The target was a VOC domain-containing protein from Alphaproteobacteria, with the sequence: MKLNHINLYSHDTDADRAMFEQYFGLRTLVVRGTKMVIMQDDDGLVLIVNHFENKLEGFGYPQQLDILHIGFIQKSRDAVDALYKRLSGDGWEAQAPRNAHGAWSFYFRAKGGYFIEVTTLTPVRSEEAYQKNQR

The starting design was a helical minibinder of 88 residues: GYEEILDQALQLNQKLTNEAEAAIKARLRSGEITKKEADDALDKLDYEFMRIVIGIIKYVGDLNAKGEDLEAGYERVEAGVKEFMRNR

In silico complex, binder last:
């Protein structure tokens, strides 16, 4: 058994599709008007973003990223930094990457409303980070 | 190849779903069904569309990963989607 798909409500499915294609390399398999976009990553995980007009009127995602986010692991710090620079240069609001619990990470809010985490696959060793902070 | 067969299966499902949607809207315009009945039917159709797409992606992907006959797999998908839509 493995996680096969994720379905997210989106305030803007077209904007989310463009963002996932442009920055995360997802392949769009289906577009159904403004109601739904179905995409897939290179490992076969299916991501659905939907906007069913009458079901979640007034819905808003939590403002606190620790309540809900989805994450994309990058191969290196340089990859995280490069993606941050692309997003920031394109006008997305995001704080610069930082050491977060031993990983090099940043977050931003998708136009659909949820937070996205961009982080390294291998965390920075905790002892190195701790020693630097003691000075 | 795989991408072509997958796309054909997904396009078939979208076409049949669009036809079902148009039929529901026509019944609403004619007065055969109420707005609530039409909204409920459209909600169900949207859910069914999503479920079928996920199923197609998994089924065709599994056949491809195992090196199984994609043409025979597409024929089964085609028959299944048509039967489901006919019996809605």
């Amino acid at each position: 058994m493995k996680l096969n798909h994720i379905n997210l409500y989106s305030h803007d499915t077209d904007a989310d599709r463009a963002m996932f294609e442009q920055y995360f390399g997802l392949r769009t398999l289906v577009v159904r008007g403004t109601k739904m976009v179905i995409m897939q990553d290179d490992d076969g995980l299916v991501l659905i973003v939907n906007h069913f007009e009458n079901k979640l009127e007034g819905f808003g995602y939590p403002q606190q990223l620790d309540i809900l986010h989805i994450g994309f692991i990058q191969k290196s710090r340089d990859a995280v930094d490069a993606l941050y620079k692309r997003l920031s240069g394109d006008g997305w609001e995001a704080q610069a990457p930082r050491n977060a619990h031993g990983a090099w990470s940043f977050y931003f809010r998708a136009k659909g409303g949820y937070f996205i985490e961009v982080t390294t696959l291998t965390p920075v060793r905790s002892e190195e980070a701790y020693q630097k902070n003691q000075r | 190849g795989y991408e072509e067969i997958l796309d054909q299966a997904l396009q078939l499902n979208q076409k049949l779903t669009n036809e079902a949607e148009a039929a529901i809207k026509a019944r609403l315009r004619s007065g055969e069904i109420t707005k609530k009945e039409a909204d409920d039917a459209l909600d169900k159709l949207d859910y069914e569309f999503m479920r079928i797409v996920i199923g197609i992606i998994k089924y065709v992907g599994d056949l491809n990963a195992k090196g199984e006959d994609l043409e025979a797999g597409y024929e089964r998908v085609e028959a299944g989607v048509k039967e489901f839509m006919r019996n809605r």

The site lay mostly on the target's β-strands, where L29, V30, M36, I38, V46 and I48 formed a nonpolar surface accompanied by H5, F52 and the basic residues R27, R32, K35 and K55. The binder's second helix laid F49, M50, V53, I54 and I57 across this surface, while its first helix ran along the target's V30 to R32. Binder residues E21 and D46 each formed salt bridges with the target's R32 and K35.

All structures and binding effects described here were predicted, and none was measured. Each variant was ranked against the parent sequence, meaning the best design up to that point.

With I57G in place, the binder was predicted to fall far short of the parent sequence. I57, on the second helix, had rested against the target's L29 and V46, and with glycine there the complex could not be modelled reliably. Glycine offers no side chain for packing and tends to destabilize helices, so either effect may have contributed. Isoleucine was retained.

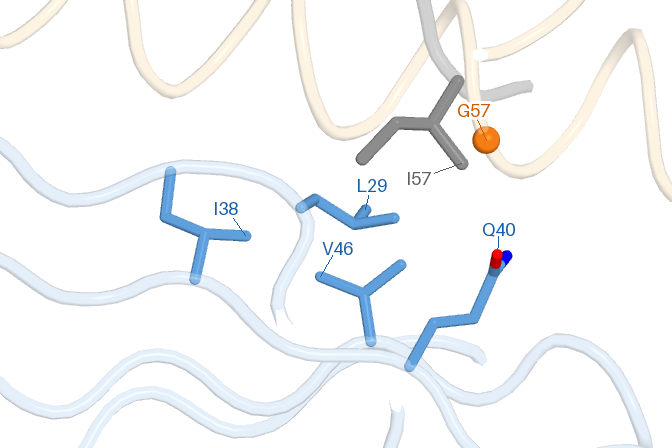
The I57G replacement, with the old residue in gray, the new one in orange and the target's L29, I38, Q40 and V46 in blue. These views use one predicted model apiece and draw its polar contacts as dashes; the description keeps to bonds found in a majority of the models.

Carrying Q14L, the binder improved on the parent sequence in predicted binding. Q14, on the first helix, had made a hydrogen bond to the backbone of the target's V31. Leucine gave up that bond and packed against the target's V30 and R32, while binder T17 also came to rest on R32. Nonpolar packing was apparently worth more here than the hydrogen bond, and this variant became the parent sequence.

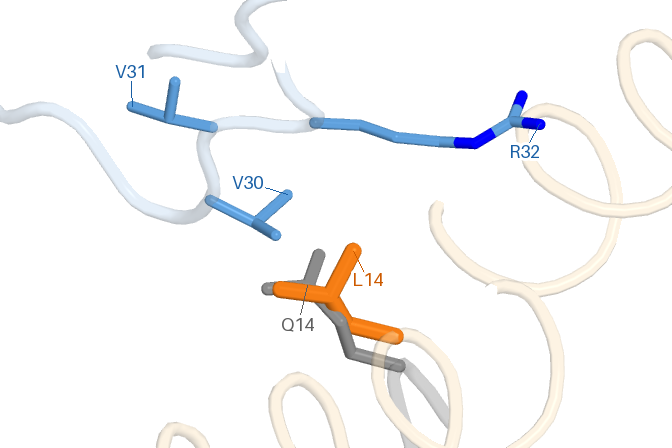
Q14L beside the target's V30, V31 and R32.

For L10I+L45F, the prediction was no appreciable difference. Binder position 10 shifted its contact from the target's L29 to V30, and phenylalanine at 45 only grazed the target's R32, as leucine had. Elsewhere, binder M50 gained the target's N7, while the losses included a salt bridge between binder D43 and target K55. Both replacements preserved nonpolar character, which may explain the tolerance, and neither was kept.

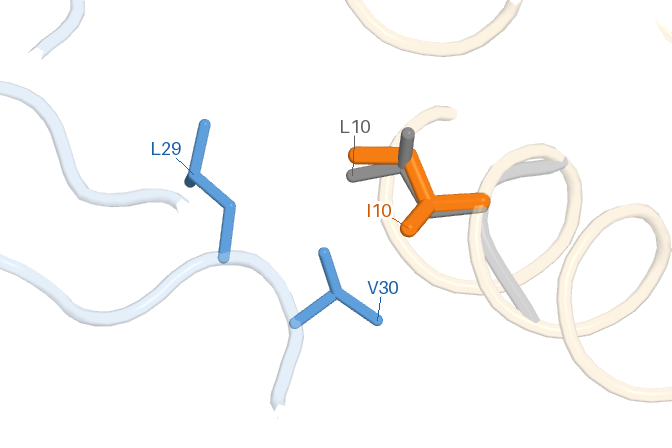
L10I beside the target's L29 and V30.

Once the binder acquired M50N, the complex was expected to be far less stable. Methionine had reached from the second helix to the target's M36 and I48, whereas the shorter, polar asparagine scarcely met the target's N7 and I48. Binder F49 and V53 also lost their packing on the target's V30. The position seemed to need a long nonpolar side chain, and methionine stayed.

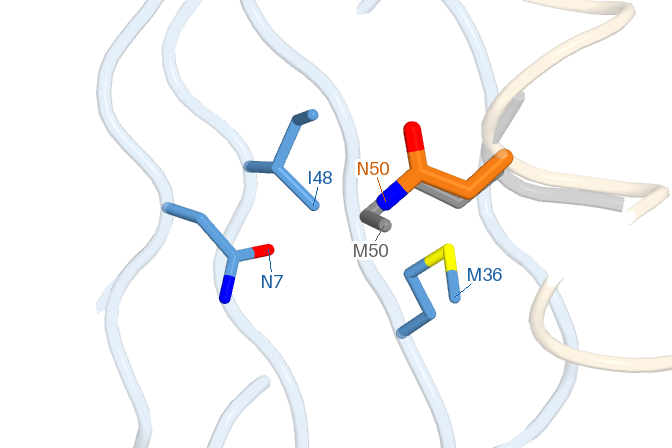
M50N with the target's N7, M36 and I48.

With T17F in place, the binder roughly matched the parent sequence in predicted binding. Threonine had leaned on the target's R32, but phenylalanine found no lasting partner. The target's V30 lost contact with binder L14 and V53 and gained it with L10. The added ring appeared to bring no net benefit and was not adopted.

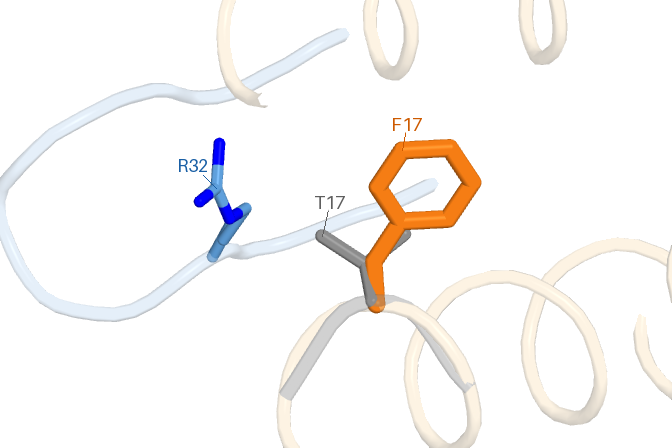
T17F near the target's R32.

Carrying L10S+I57M, the binder was severely impaired in predicted binding. The contacts did not explain this: serine still touched the target's L29, and methionine kept the target's L29 and V46 while adding Q40. Reduced nonpolar bulk at binder position 10 or a poorer fit at 57 could have been responsible, but their effects could not be separated. The pair was discarded.

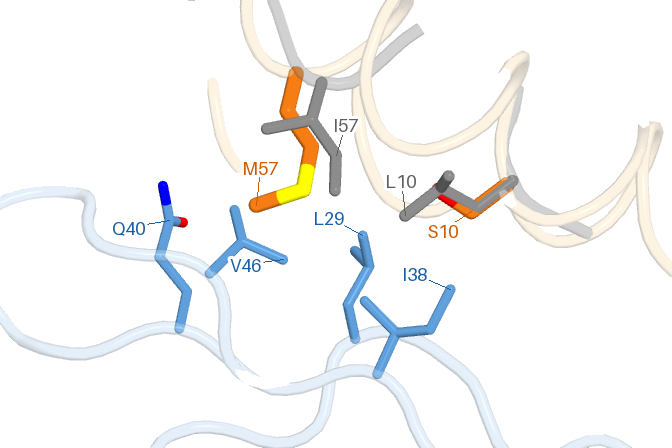
L10S+I57M with the target's L29, I38, Q40 and V46.

For F49I, the prediction was weaker binding. The phenylalanine ring on the second helix had spanned the target's V30, R32 and M36, whereas isoleucine made only a glancing contact with M36. Binder L14 and V53 also came away from the target's V30. A broad, flat ring probably covered this patch as a smaller branched side chain could not, and F49 remained.

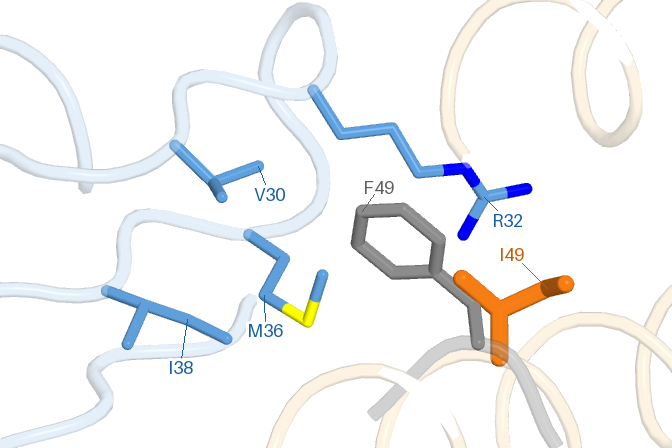
F49I with the target's V30, R32, M36 and I38.

Once the binder acquired T17E+I54V, the modelled complex was much less stable. Glutamate added a salt bridge to the target's R32, while valine, one carbon smaller than isoleucine, kept the target's H5 but no longer reached I48. The lost packing was a plausible cause, although the glutamate could have carried a cost of its own. Neither replacement went forward.

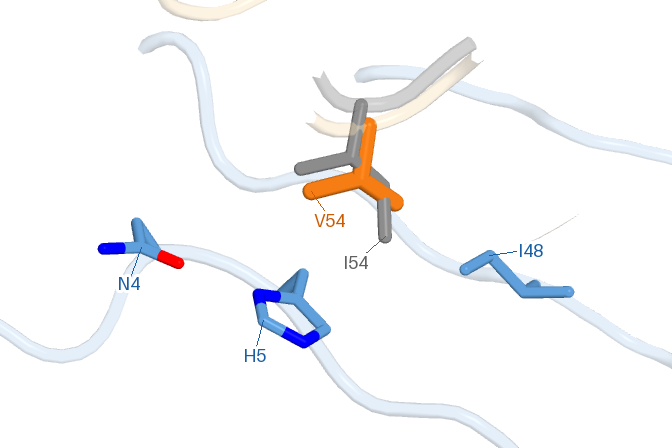
I54V with the target's N4, H5 and I48.

With L14R+E21D in place, the binder was predicted to underperform the parent sequence. Arginine touched the target's V30 and restored the hydrogen bond to the V31 backbone, but it lost leucine's packing on the target's R32 and brought a like charge near that residue. Aspartate preserved the salt bridges to the target's R32 and K35. The contacts pointed toward binder position 14 without isolating it, and the pair was set aside.

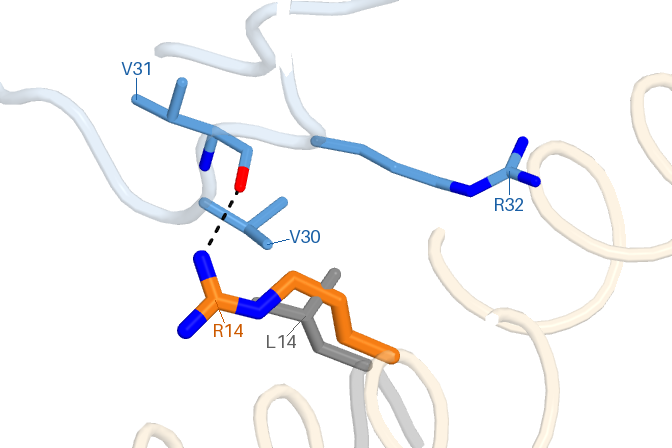
L14R beside the target's V30, V31 and R32.

Carrying V53R, the binder was greatly impaired in predicted binding. Valine had sat in the middle of the second helix's contact face, against the target's V30 and I38. With arginine, no dependable binding arrangement emerged. A long, charged side chain probably could not be accommodated between these nonpolar surfaces, and the parent sequence stood.

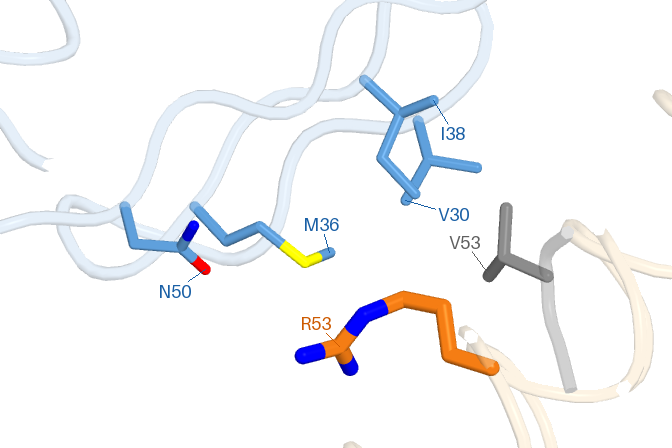
V53R with the target's V30, M36, I38 and N50.

For D43F+K58F, the prediction was stronger binding. F43 gave up the aspartate's salt bridge to the target's K55 and packed against both K55 and F52. At the other end of the contact face, where lysine had lacked a steady partner, F58 lay on the target's N4 and V46. The rings plausibly extended the buried surface in both directions, though neither could be credited alone. Both entered the parent sequence.

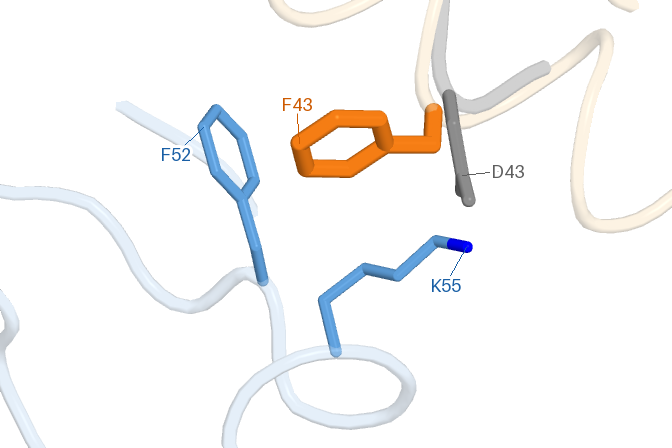
D43F beside the target's F52 and K55.

Once the binder acquired V53S, the complex was computed to be more stable. Serine only brushed the target's I38, where valine had packed on both V30 and I38. However, binder F49 regained a contact with the target's V30 that it had lost in the preceding variant. A smaller residue may have let its neighbours settle more closely, a reading consistent with the result for arginine. V53S joined the parent sequence.

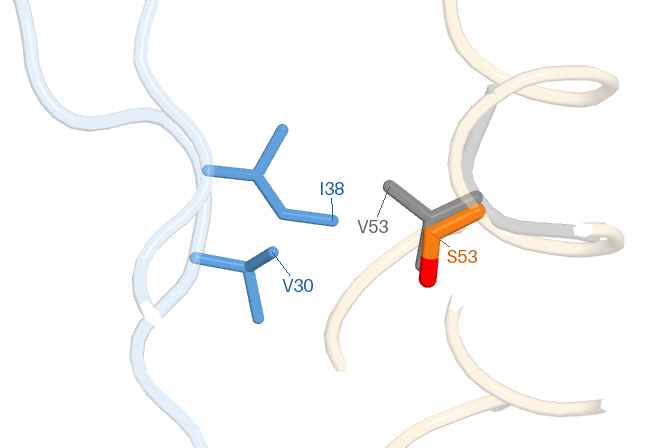
V53S beside the target's V30 and I38.

With L6F in place, the binder fell below the parent sequence in predicted binding. Leucine, early in the first helix, had hardly reached the target's L29, and phenylalanine packed against it. The fuller contact did not account for the poorer outcome, and leucine was kept.

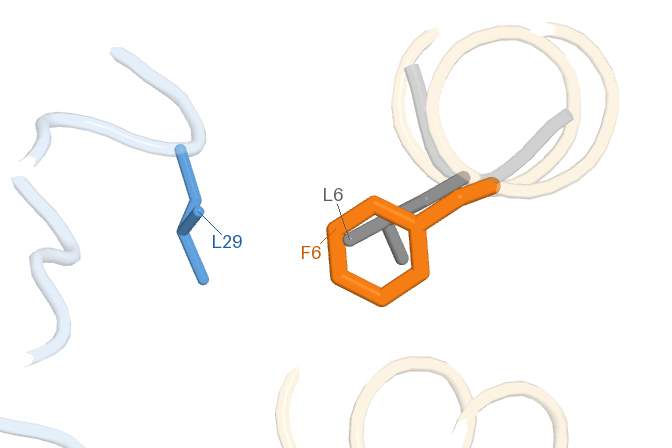
L6F near the target's L29.

Carrying I54W, the binder was impaired in predicted binding. Tryptophan stayed on the target's H5, which binder F58 now also touched, but it lost the target's I48. Valine had lost the same contact, suggesting that isoleucine's shape suited this spot and that extra bulk was no substitute. The replacement was dropped.

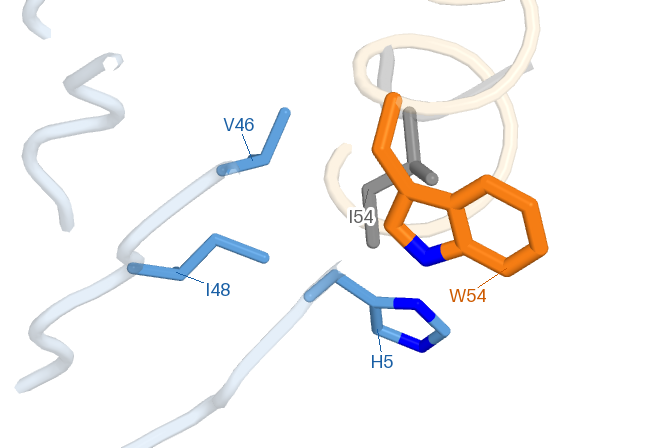
I54W with the target's H5, V46 and I48.

For G73A, the prediction was essentially no change. This position lay on the binder's third helix, and neither residue made a persistent contact with the target. Alanine generally favors a helix more than glycine does, but no binding advantage was apparent, and glycine remained.

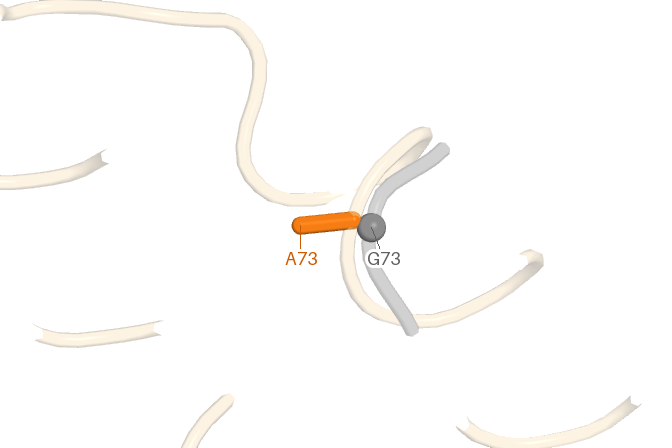
G73A, with no target residue close enough to be drawn.

Once the binder acquired E3P, the complex was expected to be about as stable as before. E3 had formed a salt bridge with the target's R27 in the starting design, but only skimmed it in the parent sequence, and proline made no steady contact. There was apparently little to lose, and proline is often tolerated in the first turn of a helix. It was not carried forward.

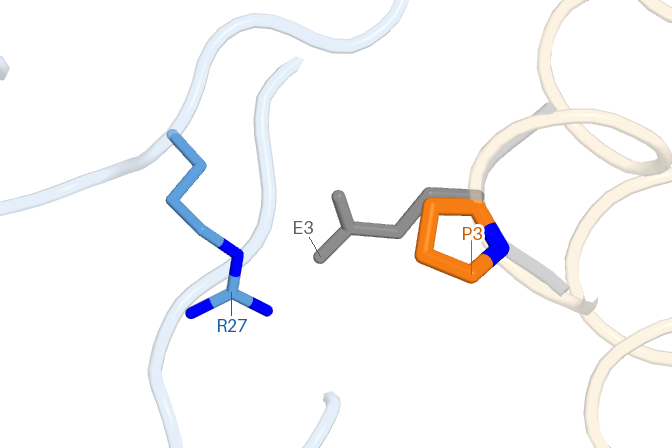
E3P near the target's R27.

With L45D in place, the binder was predicted to perform much like the parent sequence. Aspartate turned a marginal contact with the target's R32 into a salt bridge. Binder N18 also gained a hydrogen bond to that arginine, and binder F43 packed on the target's F52. Since binder E21 and D46 already paired with the arginine, another acid may have had little to add. Leucine stayed.

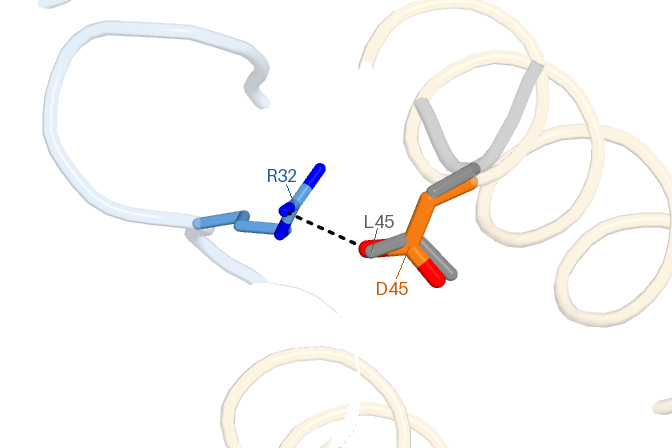
L45D beside the target's R32.

Carrying I54N+I57V, the binder was weaker than the parent sequence in modelled binding. Asparagine exchanged isoleucine's packing on the target's H5 and I48 for faint contacts with H5, I38, V46 and I48, whereas valine preserved the contacts with the target's L29 and V46. The polar residue at binder position 54 was the likelier cause, although it was not tested alone. Both isoleucines were retained.

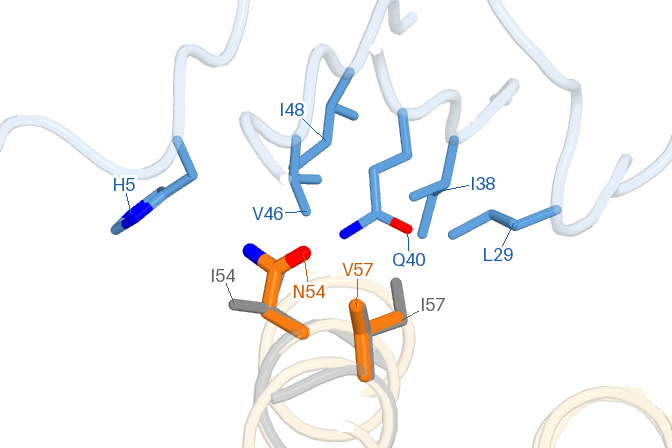
I54N+I57V with the target's H5, L29, I38, Q40, V46 and I48.

For T17Q, the prediction was poorer binding. Glutamine made only slight contact with the target's R32, on which threonine had packed, while binder F43 gained the target's F52. Phenylalanine at 17 had lost the arginine contact without penalty in an earlier parent sequence, so that loss alone was an incomplete explanation. Threonine was kept.

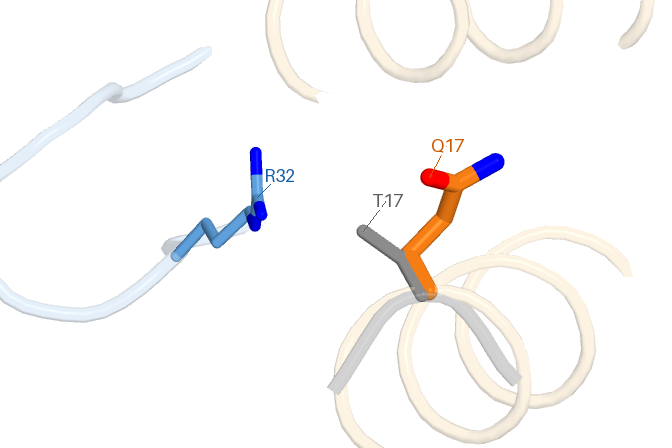
T17Q near the target's R32.

The best design of the series carried Q14L+D43F+V53S+K58F and ranked far above the starting design in predicted binding, with a confidently modelled interface. Its sequence was: GYEEILDQALQLNLKLTNEAEAAIKARLRSGEITKKEADDALFKLDYEFMRISIGIIFYVGDLNAKGEDLEAGYERVEAGVKEFMRNR

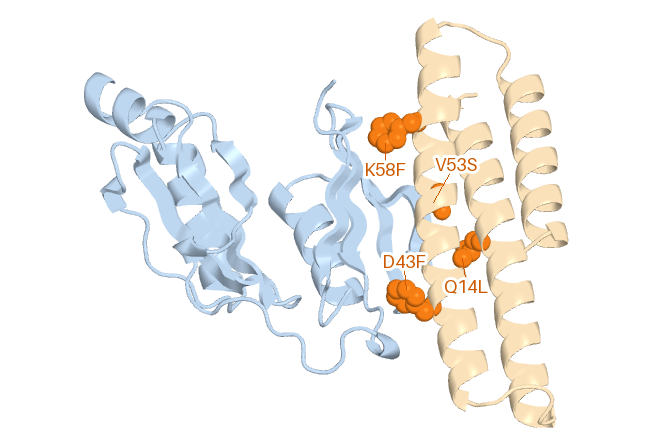
The final complex, with the target in pale blue, the binder in pale orange and the side chains of Q14L+D43F+V53S+K58F as orange spheres.

The predictions favored a binder whose second helix presented a closely fitted nonpolar face to the target's strands. That face had an aromatic ring at 49 over the target's V30, R32 and M36, methionine at 50 reaching the target's M36 and I48, isoleucine at 54 on the target's H5 and I48, and isoleucine at 57 on the target's L29 and V46. Among these, position 53 did best with a small serine, and phenylalanines at 43 and 58 helped as a pair. On the first helix, leucine was preferred at 14, against the target's V30 and R32. Binder E21 and D46 complemented the target's R32 and K35, although no variant tested removing their charge.

The predictions disfavored stripping the side chain from binder position 57, shrinking 49, making 50 short and polar, or placing a large charged residue at 53, and every variant that replaced I54 ranked lower. Phenylalanine at 6 and glutamine at 17 were also unfavorable. Variants with additional salt bridges to the target's R32 brought no predicted gain, and the target appeared chiefly to reward side chains of suitable size and shape over its nonpolar surface.